# Side-chain changes in an antibody Fv designed against ferritin

The binder covered a largely helical surface of ferritin from Gammaproteobacteria, where aromatic and aliphatic side chains lay among charged residues and short loops. It was an antibody Fv, numbered here sequentially along each chain rather than by an antibody convention.

Target sequence: MLKTDMIDKLNEQMNLELYSSLLYQQMSAWCSYHSFEGAAAFLRRHAQEEMTHMQRLFDYLTDTGSLPRINAIASPFAEYASLDELFRQTYEHEQLINAKK

Starting design: VH: DVQLQESGPSLVKPSQTLSLTCSVTGDSIEKGLWSWIRKFPGNRLEYMGYVYREDFAFYNPSLKSRISITRDTSKNQYYLDLNSVTTEDTATYYCANIYRDYWGQGTLVTVSA VL: DIVLTQSPATLSVTPGNSVSLSCRASQSVGSFLHWYQQKSHESPRLLIKYASESLSGIPSRFSGSGSGTDFTLSINSVETEDFGMYFCQQSRNELLTFGGGTKLEIK

Predicted structure:
Amino acid sequence: MLKTDMIDKLNEQMNLELYSSLLYQQMSAWCSYHSFEGAAAFLRRHAQEEMTHMQRLFDYLTDTGSLPRINAIASPFAEYASLDELFRQTYEHEQLINAKK
Amino acid sequence: DVQLQESGPSLVKPSQTLSLTCSVTGDSIEKGLWSWIRKFPGNRLEYMGYVYREDFAFYNPSLKSRISITRDTSKNQYYLDLNSVTTEDTATYYCANIYRDYWGQGTLVTVSA
Amino acid sequence: DIVLTQSPATLSVTPGNSVSLSCRASQSVGSFLHWYQQKSHESPRLLIKYASESLSGIPSRFSGSGSGTDFTLSINSVETEDFGMYFCQQSRNELLTFGGGTKLEIK
């Protein structure tokens, strides 16, 4: 059995990975809409990688006897001024996520 | 202020690889898209491509098998390698972030025997 | 590829007069069309972004209009510093393309 503080921390991280996956999926959709198919494919792959990270945390929590909790998820930001701005926001998101770890 | 500066040879022989460096100050190349653009004699501009991360770049399909754009974040530099050059590759080469209107001064590269 | 066709290729003008430069796209680019100035031995400089958005530091005599396939750059009361090359550029997709340019020269 994990300590309650550790369970809460892992569950928070799992939800951050889930949000990141959804954000990258939304960005991929924006890219496809604007015919940035190379960027769309990259972001879709990145979204799947984040989902895999979320799933590992989910499985670890269940394997150690905890109930993973998926929280309310805010809608990802869906509009970008340019592809450059989209990728700058991707960078900022990754920095924010790393700082919370 | 952001500054971009190209460096590399001004003369390259046909069939060789053209290699250029862009040194960036005032912004991090980890952010956004960093591009190479060339201007041919006669004022035709061609977008060559961009790099985002070590595992992602976009290339103009007309250059696809000959071009590589890479970066070194520890030096805040990014690079152009254009293989198998011909005299048709003679141009002024710019490094740029076109979305932010950052341009280097340009470097003329002549491909000649 | 989205082809941008600029006309005229050369435009001779007396300072003080106004001019319009045309850019036509082979397919709709929406508002993702930008205008650059390039003087001899200089890098391109952005004048207008997204068809009509003005930029800080660019004289107000420069303005842009249009959407879709037909775009215009207007220069009211041309000054001697305005002579040089003008390019349109689209950012509707990943393969950015430029027009062939219009040379603005003194009459």

Nothing was measured in the laboratory: all structures were predicted, and each effect was judged from the modelled interface. Every mutant was made from, and compared with, the best design so far, termed the working design.

## Heavy-chain leucine 33 to proline

Leu33, in CDR-H1, rested against target Leu83, Asp84 and Phe87, and its backbone hydrogen-bonded to Asp84. Proline was computed to be strongly unfavorable. The mutant could not be placed reliably on the target, so its contacts were unknown. Proline lacks an amide hydrogen and restricts the backbone, which may have distorted the loop while also removing leucine's packing.

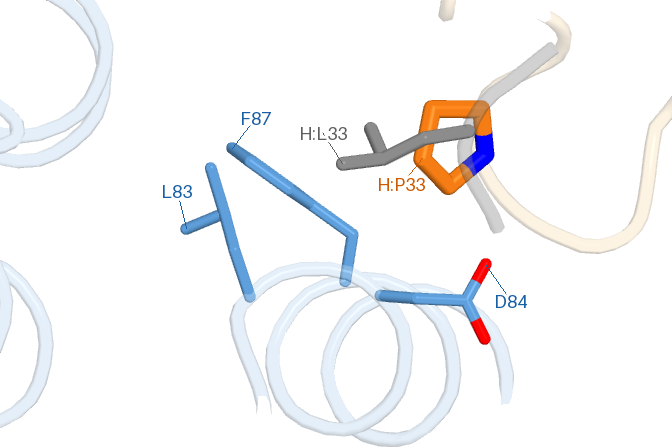
Heavy-chain leucine 33 (gray) to proline (orange), overlaid on the earlier pose, with target Leu83, Asp84 and Phe87 in blue. These views use one predicted model apiece and draw its polar contacts as dashes; the text goes by what most predictions agree on, which may be fewer bonds.

## Heavy-chain arginine 53 to asparagine

Arg53 of CDR-H2 formed a salt bridge with target Glu94. The asparagine mutant outperformed the working design in silico and replaced it. Asn53 only grazed target Phe42, but heavy-chain Tyr52 gained packing against target Thr90. Light-chain Arg92 also gained a hydrogen bond to target Ser35, while light-chain Phe32 left target His34. The salt bridge was apparently dispensable, and a shorter polar residue may have let its neighbors settle better.

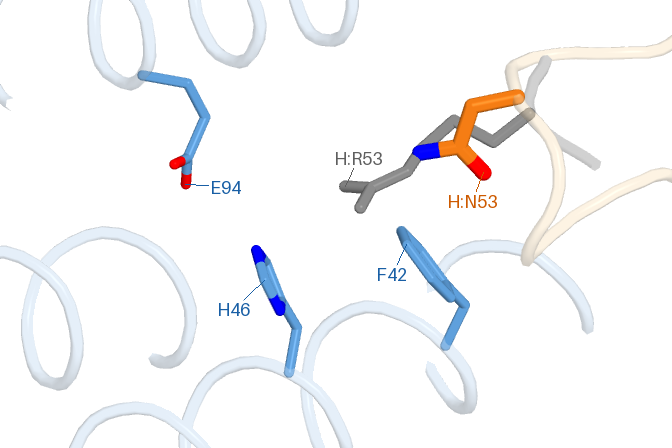
Heavy-chain arginine 53 to asparagine, with target Phe42, His46 and Glu94.

## Light-chain tyrosine 50 to aspartate and serine 91 to leucine

In the light chain, Tyr50 hydrogen-bonded to the backbone of target Ala81, and Ser91 scarcely reached target Phe36. Together the changes were computed to be neutral, and neither was kept. Asp50 made no stable contact, and Leu91 remained marginal. Heavy-chain Arg100 gained packing against target Asp84 and lost its salt bridge to Glu85. Both light-chain positions seemed peripheral, although opposing effects could have cancelled.

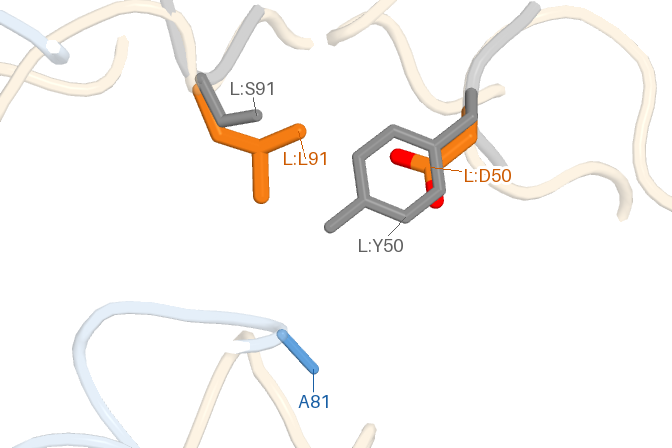
Light-chain tyrosine 50 to aspartate and serine 91 to leucine, with target Ala81.

## Heavy-chain arginine 100 to tryptophan

Arg100, in CDR-H3, made salt bridges to target Asp84 and Glu85 while lying against the like-charged Arg88. The mutant performed about as well as the working design in silico, and arginine stayed. Trp100 made only a hydrogen bond to target Asp84. Preserving a polar link to that carboxylate may have sufficed, or relief from charge repulsion may have offset the lost bridges.

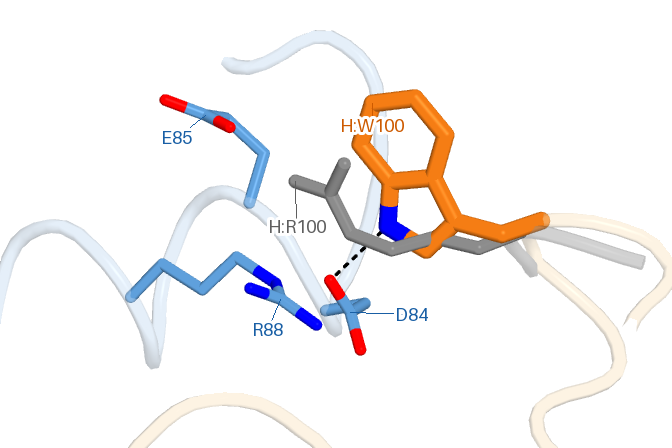
Heavy-chain arginine 100 to tryptophan, with target Asp84, Glu85 and Arg88.

## Heavy-chain lysine 31 to tryptophan

Lys31 of CDR-H1 lay against target Arg88 and Tyr91 and paired with Glu92, its positive charge close to that of Arg88. Tryptophan was computed to be favorable and was carried forward.

Trp31 packed against target Asp84, Arg88 and Tyr91, probably offering a broad surface without lysine's repulsion. Elsewhere in the heavy chain, Glu30 gained a hydrogen bond to target Tyr91, and Tyr50 shifted from target Leu83 to Phe87. The gain came despite the loss of heavy-chain Asp27's salt bridge to target Arg88 and heavy-chain Leu33's backbone bond to target Asp84.

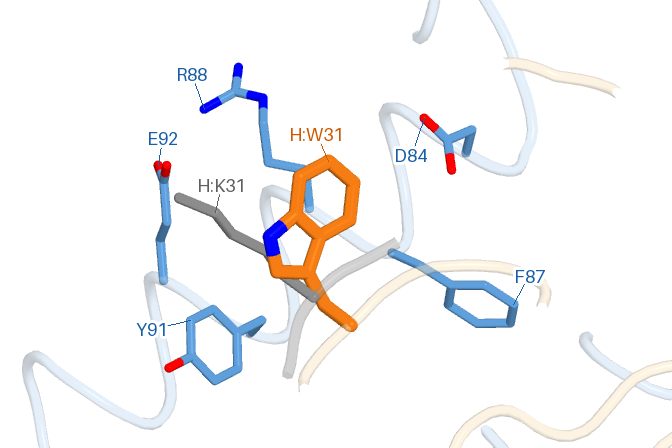
Heavy-chain lysine 31 to tryptophan, with target Asp84, Arg88, Tyr91 and Glu92.

## Heavy-chain asparagine 53 to alanine

Asn53 made only glancing contact with target Phe42. With alanine, the design underperformed in silico. Ala53 had no consistent partner, heavy-chain Tyr50 left target Phe87, and light-chain Arg92 lost its bond to target Ser35. Asparagine's own contact hardly explained the result, suggesting an indirect role such as supporting the loop's shape.

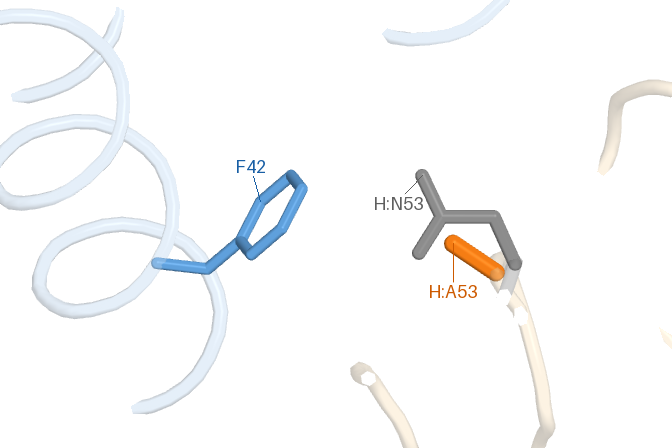
Heavy-chain asparagine 53 to alanine, with target Phe42.

## Heavy-chain tyrosine 52 to arginine

The ring of Tyr52, in CDR-H2, sat against target Phe42 and Phe87. Arginine was computed to be highly unfavorable. No trustworthy arrangement of the complex emerged, but a flexible, charged side chain was plausibly a poor substitute for an aromatic ring on this nonpolar patch.

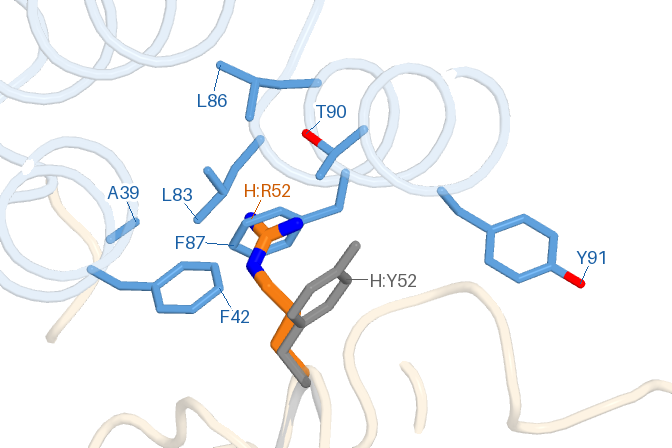
Heavy-chain tyrosine 52 to arginine, overlaid on the earlier pose, with target Phe42, Phe87 and their neighbors.

## Heavy-chain arginine 100 to valine

In the working design, Arg100 now formed a salt bridge with target Asp84 alone. The valine mutant underperformed by a wide margin in silico. Val100 made no lasting contact. Heavy-chain Tyr50 moved back to target Leu83 and the light-chain bond to target Ser35 was lost, although heavy-chain Leu33 recovered its backbone bond. Since tryptophan had been tolerated in an earlier background, the likely requirement was a side chain able to reach target Asp84 and donate a hydrogen bond, with or without a charge.

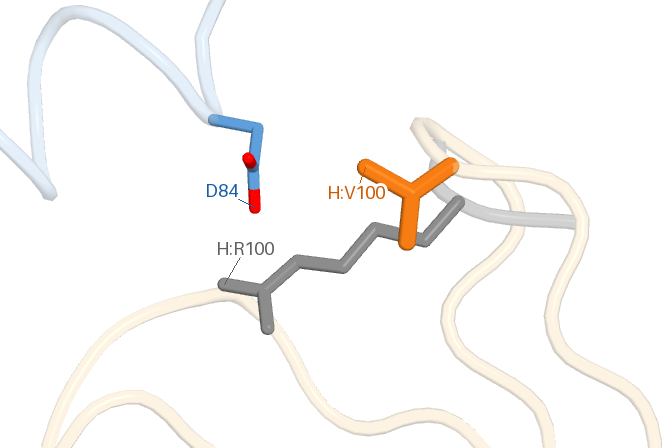
Heavy-chain arginine 100 to valine, with target Asp84.

## Heavy-chain tyrosine 99 to phenylalanine

Tyr99 of CDR-H3 leaned on target Ser82 and Asp84. Removing its hydroxyl was computed to be unfavorable. Phe99 retained only the Asp84 contact. Heavy-chain Leu33 and Tyr50 lost packing against target Asp84 and Phe87, respectively, and the light-chain bond to target Ser35 disappeared. The hydroxyl may have helped seat the ring on this polar spot, although no hydrogen bond from it to the target was identified.

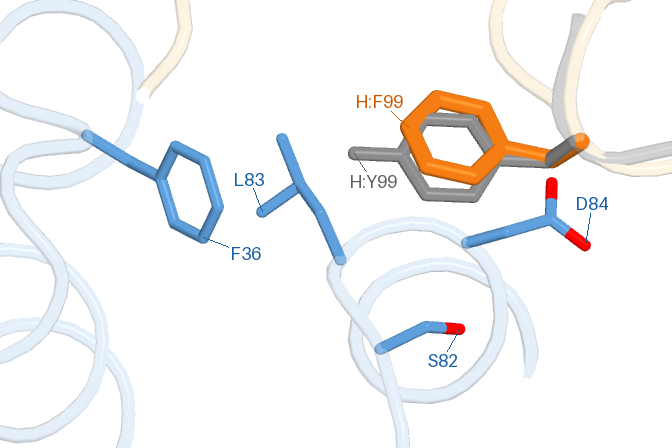
Heavy-chain tyrosine 99 to phenylalanine, with target Phe36, Ser82, Leu83 and Asp84.

## Heavy-chain aspartate 55 to methionine

Asp55, in CDR-H2, just brushed target Phe42 and Arg45. Methionine made no appreciable difference in silico and was not retained. It touched the same residues equally lightly, suggesting that neither charge nor hydrophobicity mattered much at this edge.

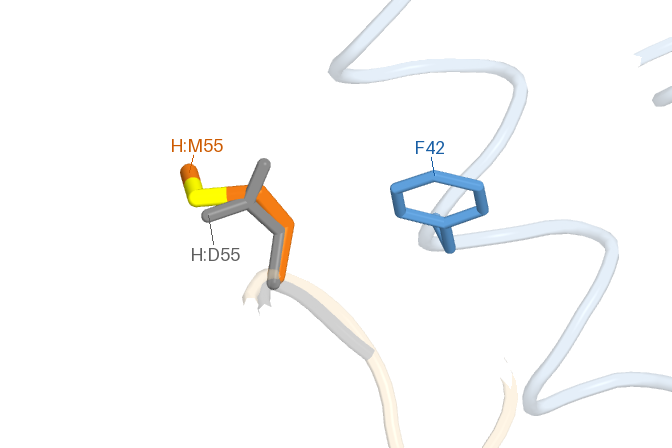
Heavy-chain aspartate 55 to methionine, with target Phe42.

## Heavy-chain tyrosine 50 to aspartate

Heavy-chain Tyr50 packed against target Phe87. Its aspartate mutant underperformed the working design in silico. Asp50 held no steady contact, and the return of heavy-chain Leu33's backbone bond to target Asp84 did not compensate. Aspartate was probably too short and too polar to cover the phenyl ring.

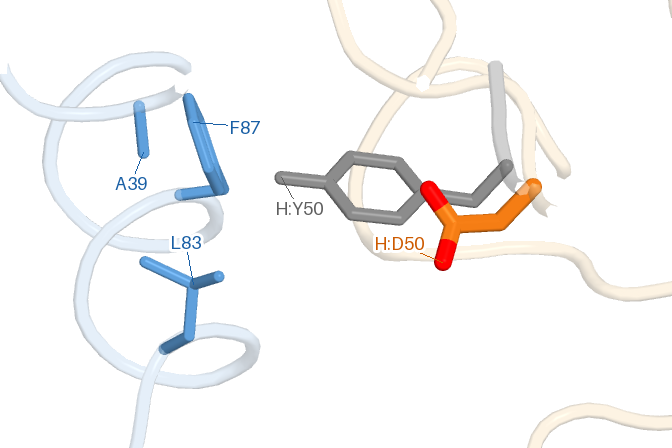
Heavy-chain tyrosine 50 to aspartate, with target Ala39, Leu83 and Phe87.

## Light-chain glutamate 94 to tryptophan

Glu94 of CDR-L3 packed against target Phe36 and Gly38 and hydrogen-bonded to the backbone of Glu37, Gly38 and Ala39. The change was computed to be very unfavorable.

Trp94 lay against target Ser35 and Phe36 without any of those hydrogen bonds. Light-chain Arg92 lost its bonds to target His34 and Ser35, and heavy-chain Tyr50 left target Phe87, though heavy-chain Asp55 gained packing against target Phe42. Glutamate had probably capped the exposed backbone amides at the start of a target helix, an acceptor role that an indole cannot fill.

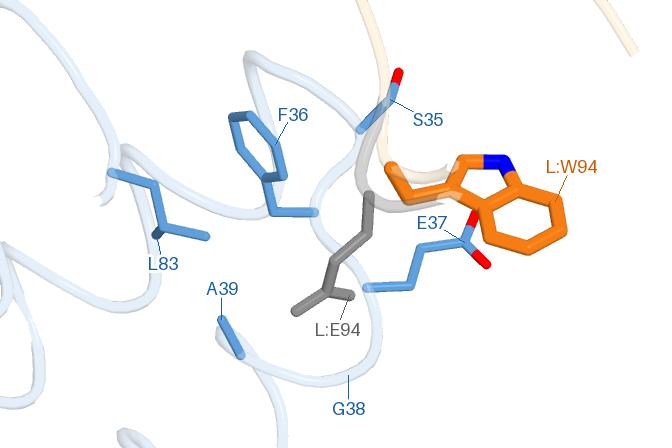
Light-chain glutamate 94 to tryptophan, with target Ser35 through Ala39 and Leu83.

## Heavy-chain glycine 32 to tyrosine

Gly32, in CDR-H1, made only faint contact with target Asp84. In silico, the tyrosine mutant underperformed severely. Yet Tyr32 packed against target Asp84 and Arg88, heavy-chain Trp31 reached target Glu92, and heavy-chain Leu33 regained its backbone bond, while heavy-chain Tyr50 exchanged target Phe87 for Leu83. These contacts did not explain the decline; the loop may have needed glycine's small size or backbone freedom.

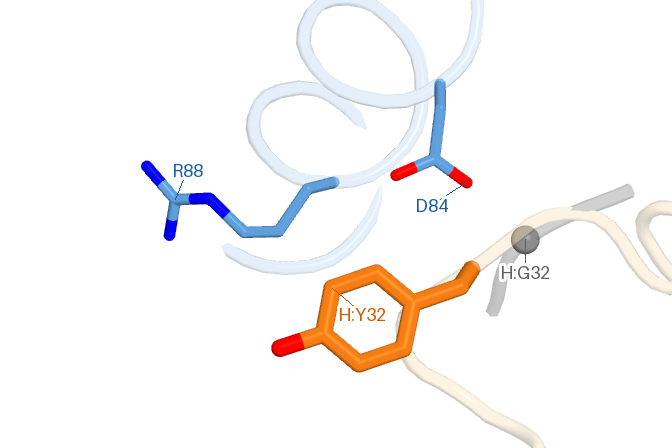
Heavy-chain glycine 32 to tyrosine, with target Asp84 and Arg88.

## Heavy-chain phenylalanine 56 to tyrosine and light-chain leucine 96 to phenylalanine

Heavy-chain Phe56 nestled against target Gly38, Ala39, Phe42 and Phe87, whereas light-chain Leu96 had no persistent target contact. The pair of changes was computed to be favorable, and both were kept.

Heavy-chain Tyr56 preserved the packing and added hydrogen bonds to the backbone of target Gly38 and Ala39, and heavy-chain Tyr99 gained contact with target Leu83. Light-chain Phe96 still lacked a steady target partner. The new hydroxyl offered the more direct explanation, but neither change was tested alone, so their contributions could not be separated.

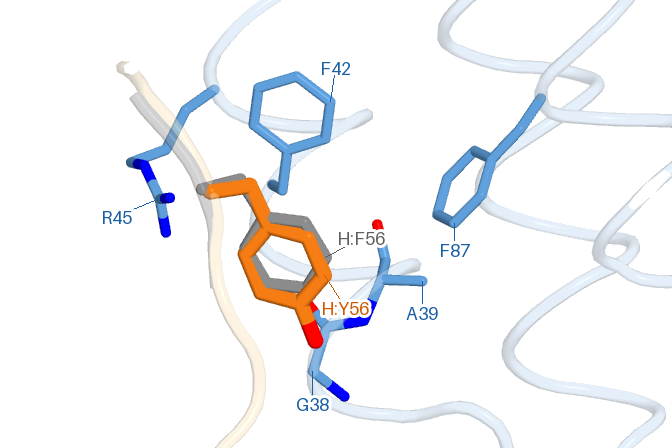
Heavy-chain phenylalanine 56 to tyrosine, with target Gly38, Ala39, Phe42 and Phe87.

## Heavy-chain leucine 33 to arginine

Leu33 still contacted target Leu83, Asp84 and Phe87. The arginine mutant greatly underperformed in silico, and its position on the target could not be predicted with confidence. Despite the nearby carboxylate, the site probably had little room for a long, charged residue. Together with the proline result, this suggested a need for leucine-like shape and hydrophobicity.

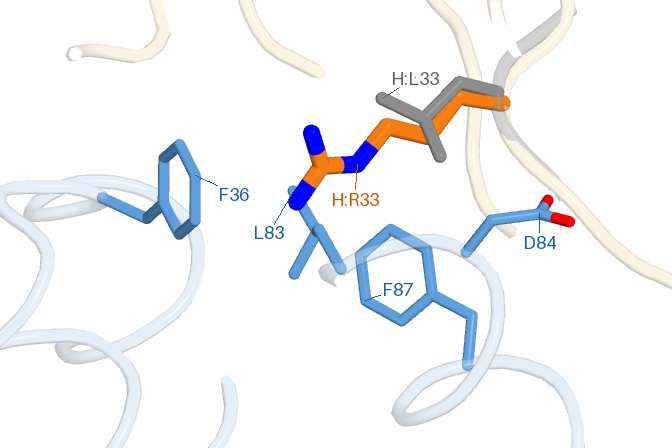
Heavy-chain leucine 33 to arginine, overlaid on the earlier pose, with target Phe36, Leu83, Asp84 and Phe87.

## The retained changes at heavy-chain 31, 53 and 56 and light-chain 96

The best design combined heavy-chain lysine 31 to tryptophan, arginine 53 to asparagine and phenylalanine 56 to tyrosine with light-chain leucine 96 to phenylalanine. It far outperformed the starting design in silico, and its interface was predicted with confidence.

Final design: VH: DVQLQESGPSLVKPSQTLSLTCSVTGDSIEWGLWSWIRKFPGNRLEYMGYVYNEDYAFYNPSLKSRISITRDTSKNQYYLDLNSVTTEDTATYYCANIYRDYWGQGTLVTVSA VL: DIVLTQSPATLSVTPGNSVSLSCRASQSVGSFLHWYQQKSHESPRLLIKYASESLSGIPSRFSGSGSGTDFTLSINSVETEDFGMYFCQQSRNELFTFGGGTKLEIK

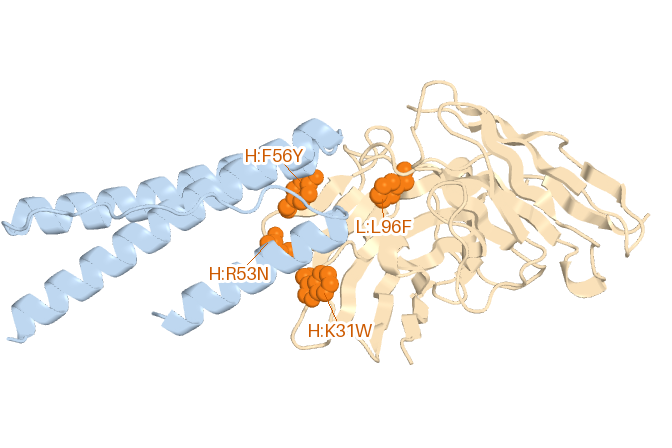
The final complex, with ferritin in pale blue, the Fv in pale orange and the changed side chains as orange spheres.

Overall, the predictions favored nonpolar cover over target Phe42, Leu83 and Phe87, supplied by heavy-chain Leu33 and aromatic rings at heavy-chain positions 50, 52 and 56. They preferred heavy-chain Trp31 to lysine beside target Arg88 and Tyr91, and asparagine to either arginine or alanine at heavy-chain 53. Around this core they favored well-placed polar groups: light-chain Glu94 at the backbone of target Glu37 to Ala39, a hydrogen-bond donor at heavy-chain 100 for target Asp84, and tyrosine at heavy-chain 99. The hydroxyl of heavy-chain Tyr56 was supported only in combination with light-chain Phe96.

Heavy-chain 55 and the jointly changed light-chain 50 and 91 appeared tolerant. The predictions disfavored charged replacements on the hydrophobic patch, proline at heavy-chain 33, bulk at heavy-chain 32, and trading the hydrogen bonds of heavy-chain 100 or light-chain 94 for side chains unable to make them.